# Fitting a nanobody to a heavy-metal-associated domain

A phenylalanine, carried on a strand beside a helix, marked the site on our target, a heavy-metal-associated domain-containing protein from an Ignavibacteria bacterium.

Here is the target: MAEKILTIENMSCHHCVMAVQKELGKLPLNSFSVEIGSAKVNYDELKTTLEDIEKAVEEAGYKVRKD

And here is the starting nanobody: EVQLLESGGGLVQAGDSLRLSCAASGRTDSILIMGWFRQAPGKEREFVAAIATFNGNTYYADSVKGRFTISRDNAKNTVYLQMNSLKPEDTAIYYCAASTWFKNRETPEESDFQYWGQGTQVTVSS

Predicted complex (target, then binder):
């Protein structure tokens, strides 16, 4: 089990939120929440990697800020 | 903040149909699931139906499968519960519920929901 808060760049509108919601919803996450500028995820590392989650945000058209 | 307003409750006879509506207002963009719970007098509040906003998947309690249908109007942030073939045991206060979290489980639970309406009474006479 892993929890992660992702900071999402250039995410400033509700269309952005819905796009990210759709892409994250395709992953077998345990739970998630999306708001402007961020997403919170809880996932099973055996089923999903952080890279998979970051790719989903990129498929929605936005970038995850790297630490 | 999210506010939920139910409408459409009333008194009907067994076998009748009734449609409930729940309109969400406020900060609705982050809502990931909306649904219905009900509470009969002297009983615990129980899950009825829910719909995930991001993919349209629906969830139903076994007691209502085949009789109730949940749907959503994406443009209006409104969910509907079509209740067909009503029985006296469906008599309850029906509560709309919503959350900005989606928890991936087979049957949504009361603790999964953050926002609640005040409820609308449905009474089914025999």
């Amino acid at each position: 089990m892993a929890e992660k808060i992702l900071t999402i760049e250039n995410m400033s509108c509700h269309h952005c939120v819905m796009a990210v919601q759709k892409e994250l919803g395709k992953l077998p996450l345990n739970s998630f929440s999306v708001e402007i500028g961020s997403a919170k995820v809880n996932y099973d590392e055996l089923k999903t990697t952080l890279e998979d989650i970051e790719k989903a945000v990129e498929e929605a058209g936005y970038k995850v800020r790297k630490d | 903040e999210v506010q939920l307003l139910e409408s459409g409750g009333g008194l009907v006879q067994a076998g009748d149909s009734l449609r409930l509506s729940c309109a969400a207002s406020g900060r609705t963009d982050s809502i990931l699931i909306m649904g219905w719970f009900r509470q009969a007098p002297g009983k615990e509040r129980e899950f009825v139906a829910a719909i995930a906003t991001f993919n349209g998947n629906t969830y139903y309690a076994d007691s209502v499968k085949g009789r109730f249908t949940i749907s959503r109007d994406n443009a209006k942030n409104t969910v509907y519960l079509q209740m067909n073939s009503l029985k006296p045991e469906d008599t309850a206060i029906y509560y709309c519920a919503a959350s900005t979290w989606f928890k991936n489980r087979e049957t949504p639970e009361e603790s999964d929901f953050q926002y609640w309406g005040q409820g609308t009474q449905v009474t089914v006479s025999s």

Every structure and outcome here came from computer predictions, with nothing measured. All changes were made to the binder, and numbering runs sequentially along each chain rather than by an antibody scheme.

## Trial 1: Thr100 to Ser

We begin in CDR3, with Thr100 to Ser. The threonine's backbone had hydrogen-bonded to target Ser33. When introduced into this binder, the change was predicted to impair binding. Serine only grazed the strand and lost the bond, perhaps because a larger side chain had steadied the loop.

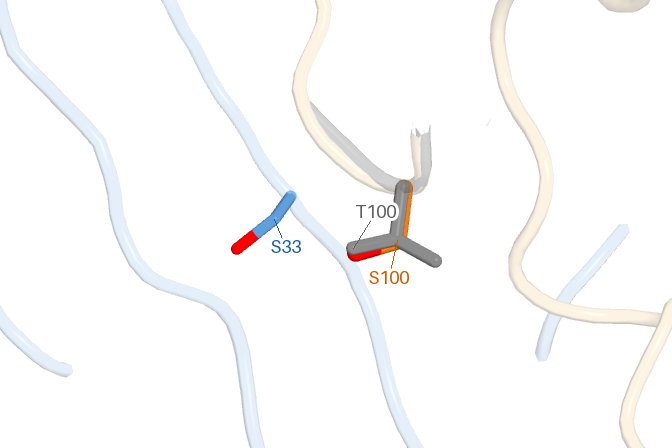
Thr100 to Ser beside target Ser33, with the old side chain gray, the new one orange and the target blue. Only one of the repeated predictions is pictured each time, with dashes for its possible hydrogen bonds; the text counts only contacts that most of the models share.

## Trial 2: Asn104 to Lys

Asn104 to Lys replaced a CDR3 side chain that bonded to the backbone of target Leu29 and rested against target Asn30. Under this change, modelled binding was worse. Only the backbone pairing with target Asn30 survived here, and binder Thr100 lost its bond too. Asparagine's short amide probably suited the nearby backbone better.

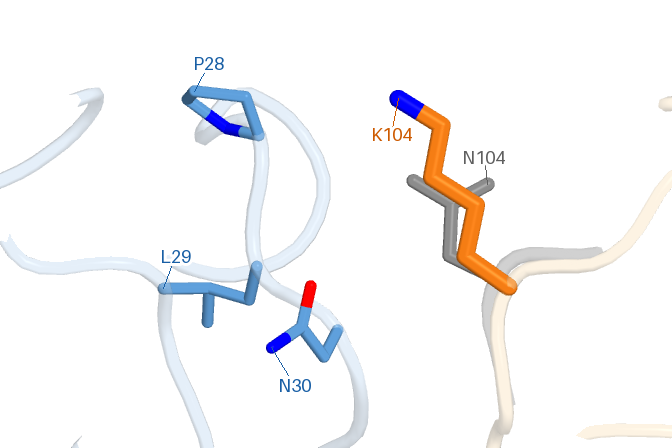
Asn104 to Lys with target Pro28, Leu29 and Asn30.

## Trial 3: Phe102 to Thr

Next came Phe102 to Thr. This CDR3 residue had lain against target Phe32 and paired with its backbone. The resulting complex was predicted to be far looser than with the running best. No reliable binding arrangement emerged, suggesting that a small polar side chain could not replace the ring.

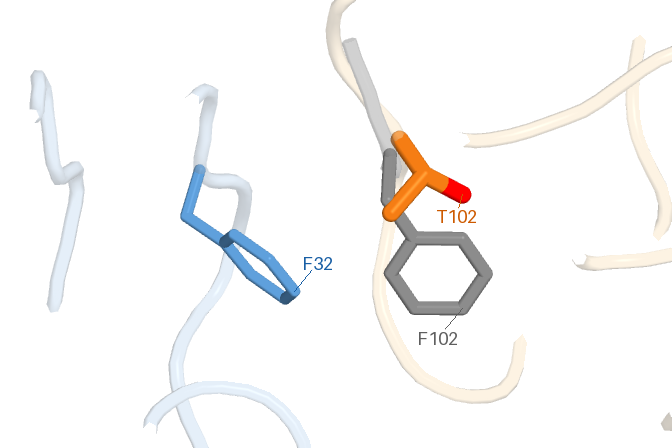
Phe102 to Thr beside target Phe32.

## Trial 4: Asp29 to Ile, Leu32 to Arg, Phe102 to His

Asp29 to Ile and Leu32 to Arg, both in CDR1, accompanied Phe102 to His. Asp29 had contacted target His14 and Gln21, Leu32 target Gln21 and Phe32, and Phe102 that same phenylalanine. The variant's affinity was estimated to be far lower than that of the running best. Its placement was uncertain, and no single change could be blamed.

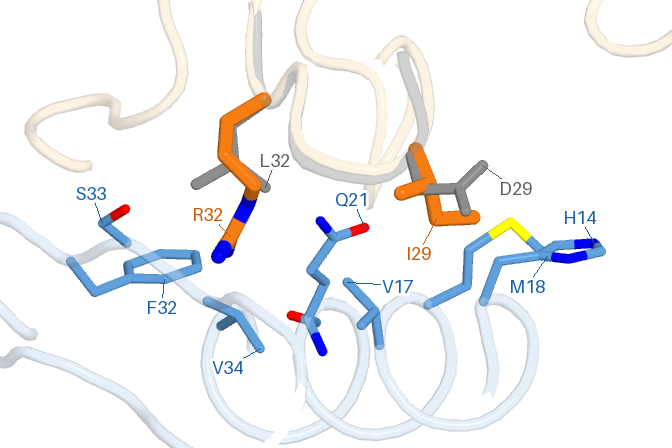
Asp29 to Ile and Leu32 to Arg, laid onto the earlier design's pose, near target His14, Gln21 and Phe32.

## Trial 5: Phe54 to Tyr, Thr100 to Val, Phe102 to Ser

Phe54 to Tyr altered a CDR2 contact with target Gln21, Gly25 and Phe32, while Thr100 to Val and Phe102 to Ser altered the partners of target Ser33 and Phe32. Introduced together, they were predicted to impair binding severely. The binder had no dependable position. Losing the Phe102 ring might have sufficed, but the effects were inseparable.

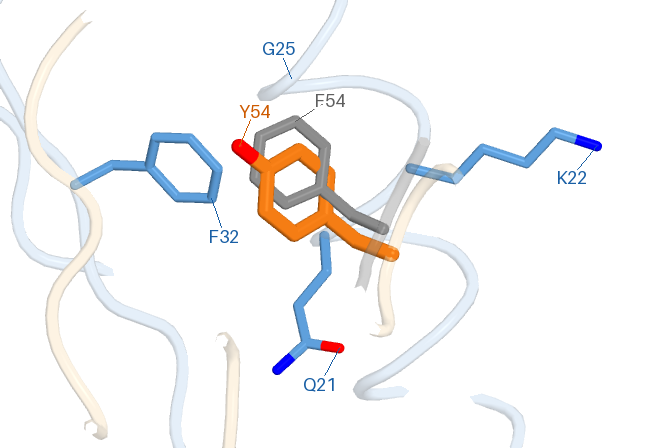
Phe54 to Tyr with target Gln21, Lys22, Gly25 and Phe32.

## Trial 6: Asp29 to Tyr, Ser30 to Asn, Glu109 to Arg

Still on the starting design, Asp29 to Tyr came with Ser30 to Asn and Glu109 to Arg. In CDR1, Asp29 had met target His14 and Gln21, and Ser30 had bonded to target Val34's backbone. Glu109, in CDR3, had no steady partner. Under these changes, predicted binding was better, and this became the running best.

Tyr29 spread across target His14, Val17, Glu35 and Ile36, while binder Asn30 only brushed the surface and Arg109 made no lasting contact. A ring covering nonpolar side chains was a plausible cause, though never tested alone.

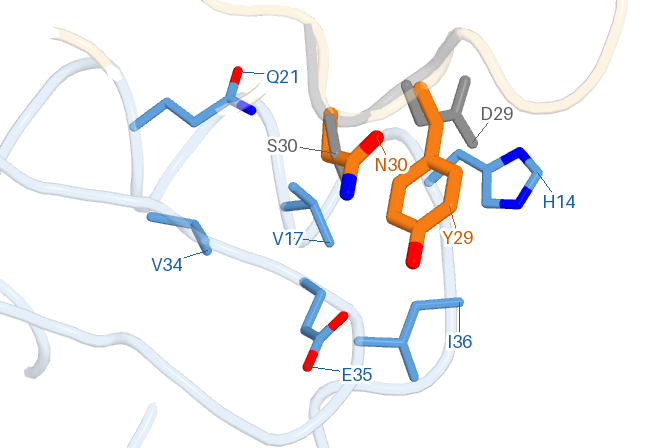
Asp29 to Tyr and Ser30 to Asn near target His14, Val17, Val34 and Ile36.

## Trial 7: Lys103 to Thr

Lys103 to Thr shortened a CDR3 residue that leaned on target Ser31. The modelled complex was about as tight as with the running best, so lysine stayed. Threonine hardly reached target Asn30 and Ser31, suggesting that lysine's contact had contributed little.

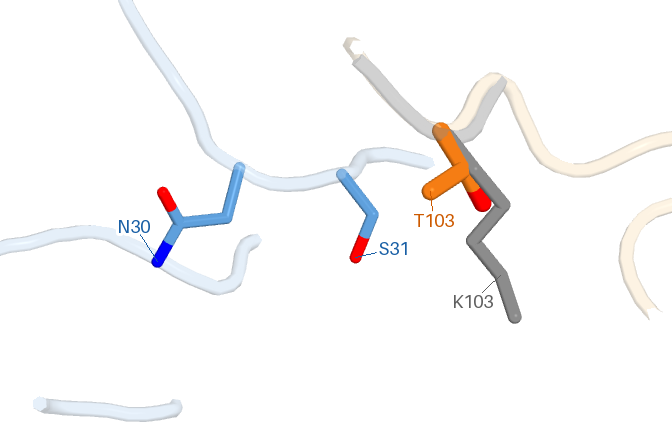
Lys103 to Thr beside target Asn30 and Ser31.

## Trial 8: Phe54 to Met

Phe54 to Met replaced the ring against target Gln21, Gly25 and Phe32. The variant's affinity was estimated to be close to that of the running best, which stood. Methionine met target Gln21, Lys22 and Phe32, while binder Asn30 gained bonds to target Gln21 and Val34. A flexible nonpolar chain could apparently span helix and strand too.

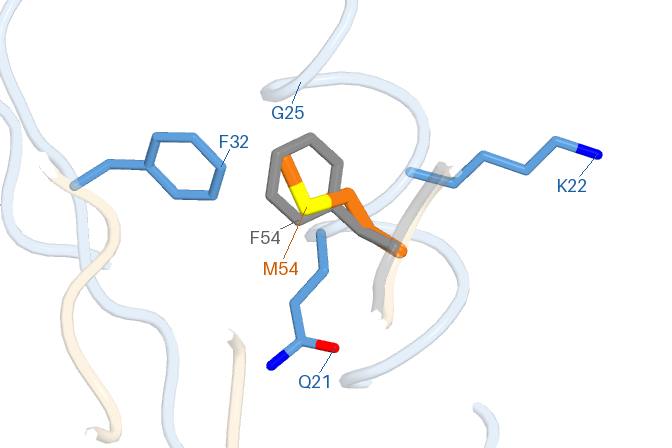
Phe54 to Met with target Gln21, Lys22, Gly25 and Phe32.

## Trial 9: Trp101 to Ser

Trp101 to Ser removed a CDR3 ring system covering target Ser31, Phe32, Ser33 and Lys40. In this binder, it had essentially no predicted effect on binding and was not kept. Serine made only glancing contact, and binder Thr100 lost its bond to target Ser33. The contacts did not explain this tolerance.

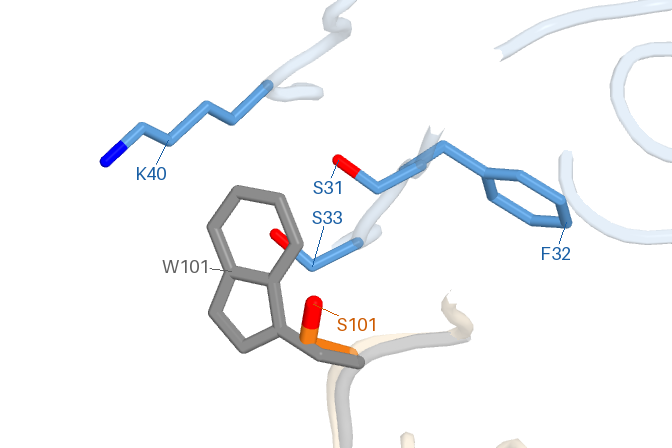
Trp101 to Ser with target Ser31, Phe32, Ser33 and Lys40.

## Trial 10: Lys103 to His

Lys103 to His revisited the neighbour of target Ser31. Under this change, computed binding was better, and histidine joined the running best. It touched the same serine. Its compact, mostly neutral ring may have fitted better, but the contacts gave no clear reason.

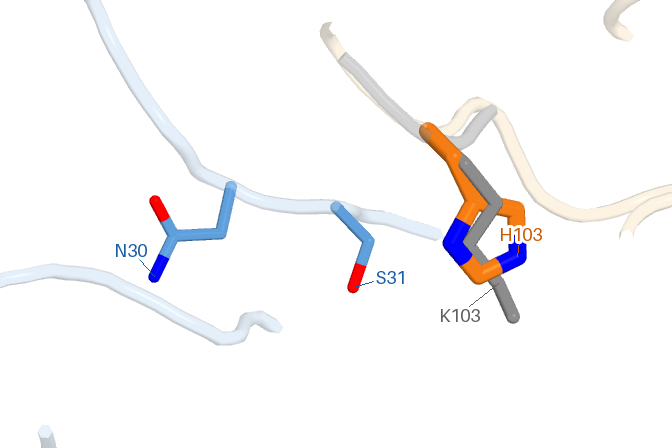
Lys103 to His beside target Asn30 and Ser31.

## Trial 11: Phe102 to Met

Phe102 to Met exchanged the ring against target Phe32 for a flexible chain. The complex was expected to be looser than with the running best. Methionine preserved both the packing and the backbone pairing, and binder Phe54 gained contact with target Lys22. Presumably a flat, rigid ring matched the target's phenylalanine more closely.

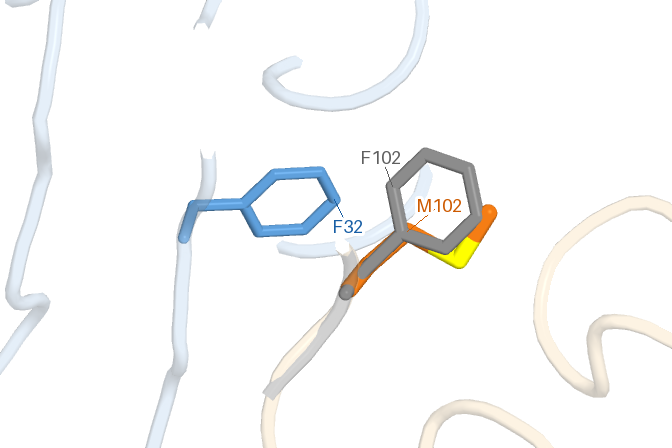
Phe102 to Met beside target Phe32.

## Trial 12: Phe54 to Ala, Phe102 to Leu, Asn104 to Tyr

Phe54 to Ala and Phe102 to Leu replaced two partners of target Phe32, and Asn104 to Tyr replaced the partner of target Leu29 and Asn30. The variant's affinity was estimated to be far below that of the running best. It could not be placed with confidence, possibly because several supports disappeared at once.

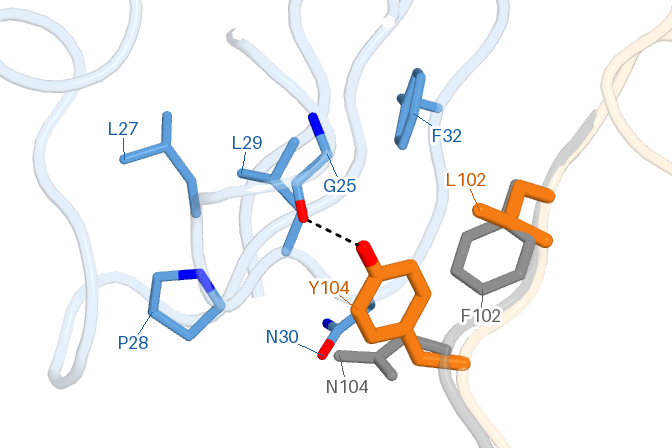
Asn104 to Tyr and Phe102 to Leu near target Leu29, Asn30 and Phe32.

## Trial 13: Asn30 to Tyr

Back in CDR1, Asn30 to Tyr enlarged a residue that skimmed target Val17, Gln21, Val34 and Glu35. Once introduced, it left predicted binding about the same and was not retained. Tyr30 covered target Val17, Glu35 and Ile36. Binder Tyr29 gave up the first two and traded a hydrogen bond to target Ile36 for one to Gln21. The tyrosines seemed to compete for one patch.

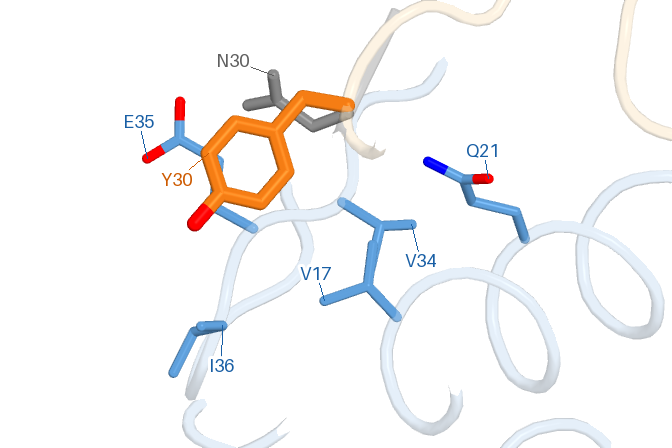
Asn30 to Tyr near target Val17, Glu35 and Ile36.

## Trial 14: Phe54 to Leu

Phe54 to Leu returned to the ring touching target Gln21, Gly25 and Phe32. Under this change, modelled binding was far worse. Leucine kept only Gln21, and binder Tyr29 lost its bond to target Ile36, although binder Asn30 gained bonds to target Gln21 and Val34. Unlike methionine, the shorter, branched leucine probably lacked the reach for target Phe32.

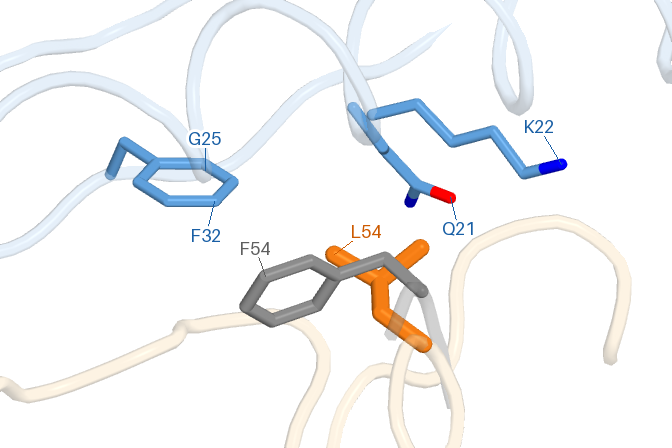
Phe54 to Leu with target Gln21, Lys22, Gly25 and Phe32.

## Trial 15: Thr100 to Lys

Thr100 to Lys lengthened the residue bonded to target Ser33. The predicted complex was likely no tighter or looser than with the running best, so threonine remained. Lysine kept the bond, which came from the backbone and so could plausibly accommodate a quite different side chain.

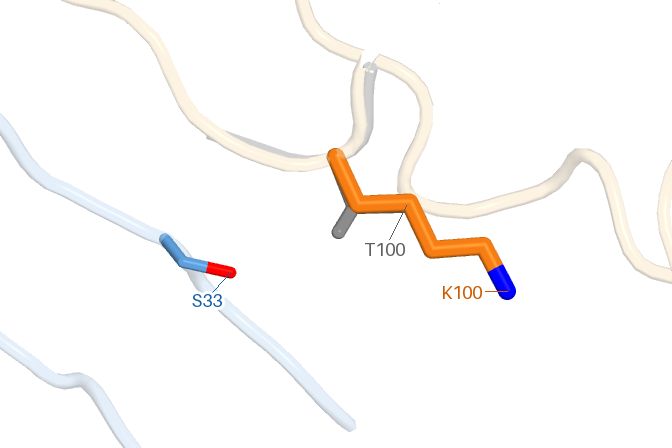
Thr100 to Lys beside target Ser33.

## Trial 16: Leu32 to Ala

Leu32 to Ala trimmed a CDR1 side chain lying against target Gln21 and Phe32. The variant's affinity was estimated to be higher than that of the running best, and alanine was kept.

Alanine scarcely touched target Gln21, but binder Asn30 gained bonds to target Gln21 and Val34, and binder Phe54 shifted from target Gly25 to Lys22. Meanwhile, binder Tyr29 lost its bond to target Ile36, and Asn104 its packing against target Asn30. Removing bulk may have let the loops settle more favorably.

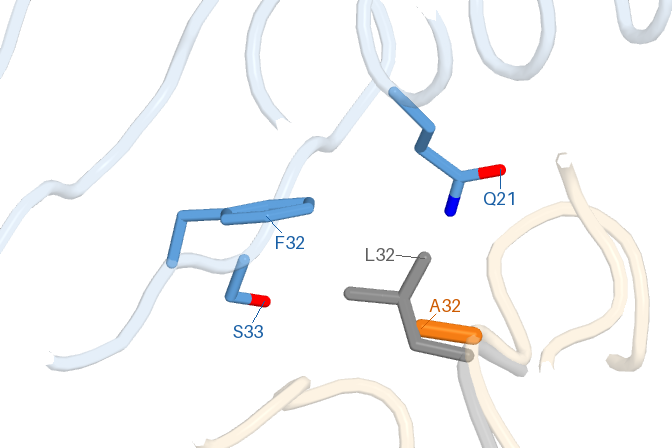
Leu32 to Ala with target Gln21, Phe32 and Ser33.

## What the target wanted

The overall best carried Asp29 to Tyr, Ser30 to Asn, Leu32 to Ala, Lys103 to His and Glu109 to Arg. It was predicted to bind far better than the start, with a confidently modelled interface.

Here is its sequence: EVQLLESGGGLVQAGDSLRLSCAASGRTYNIAIMGWFRQAPGKEREFVAAIATFNGNTYYADSVKGRFTISRDNAKNTVYLQMNSLKPEDTAIYYCAASTWFHNRETPRESDFQYWGQGTQVTVSS

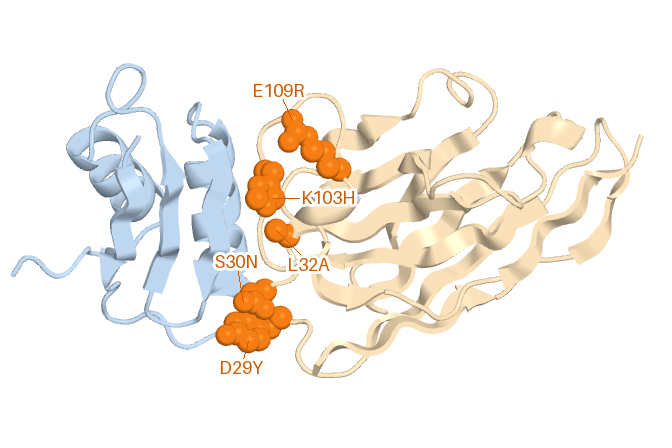
The final complex, with the target pale blue, the binder pale orange and the changed side chains as orange spheres.

So what did the predictions favor? Above all, they favored nonpolar cover for target Phe32: phenylalanine at binder position 102, and phenylalanine or methionine at 54. Along the target's strand, they favored backbone bonds from binder positions 100, 102 and 104, with threonine or lysine at 100, histidine at 103 and asparagine at 104. Binder Trp101, for all its contacts, was replaceable.

In CDR1, they favored a small residue at 32, along with tyrosine at 29 and a hydrogen-bonding asparagine at 30, though those two arrived together and tyrosine also served at 30. The binder changes to avoid, on these predictions, were serine at 100, lysine at 104, leucine at 54 and any tested replacement of Phe102.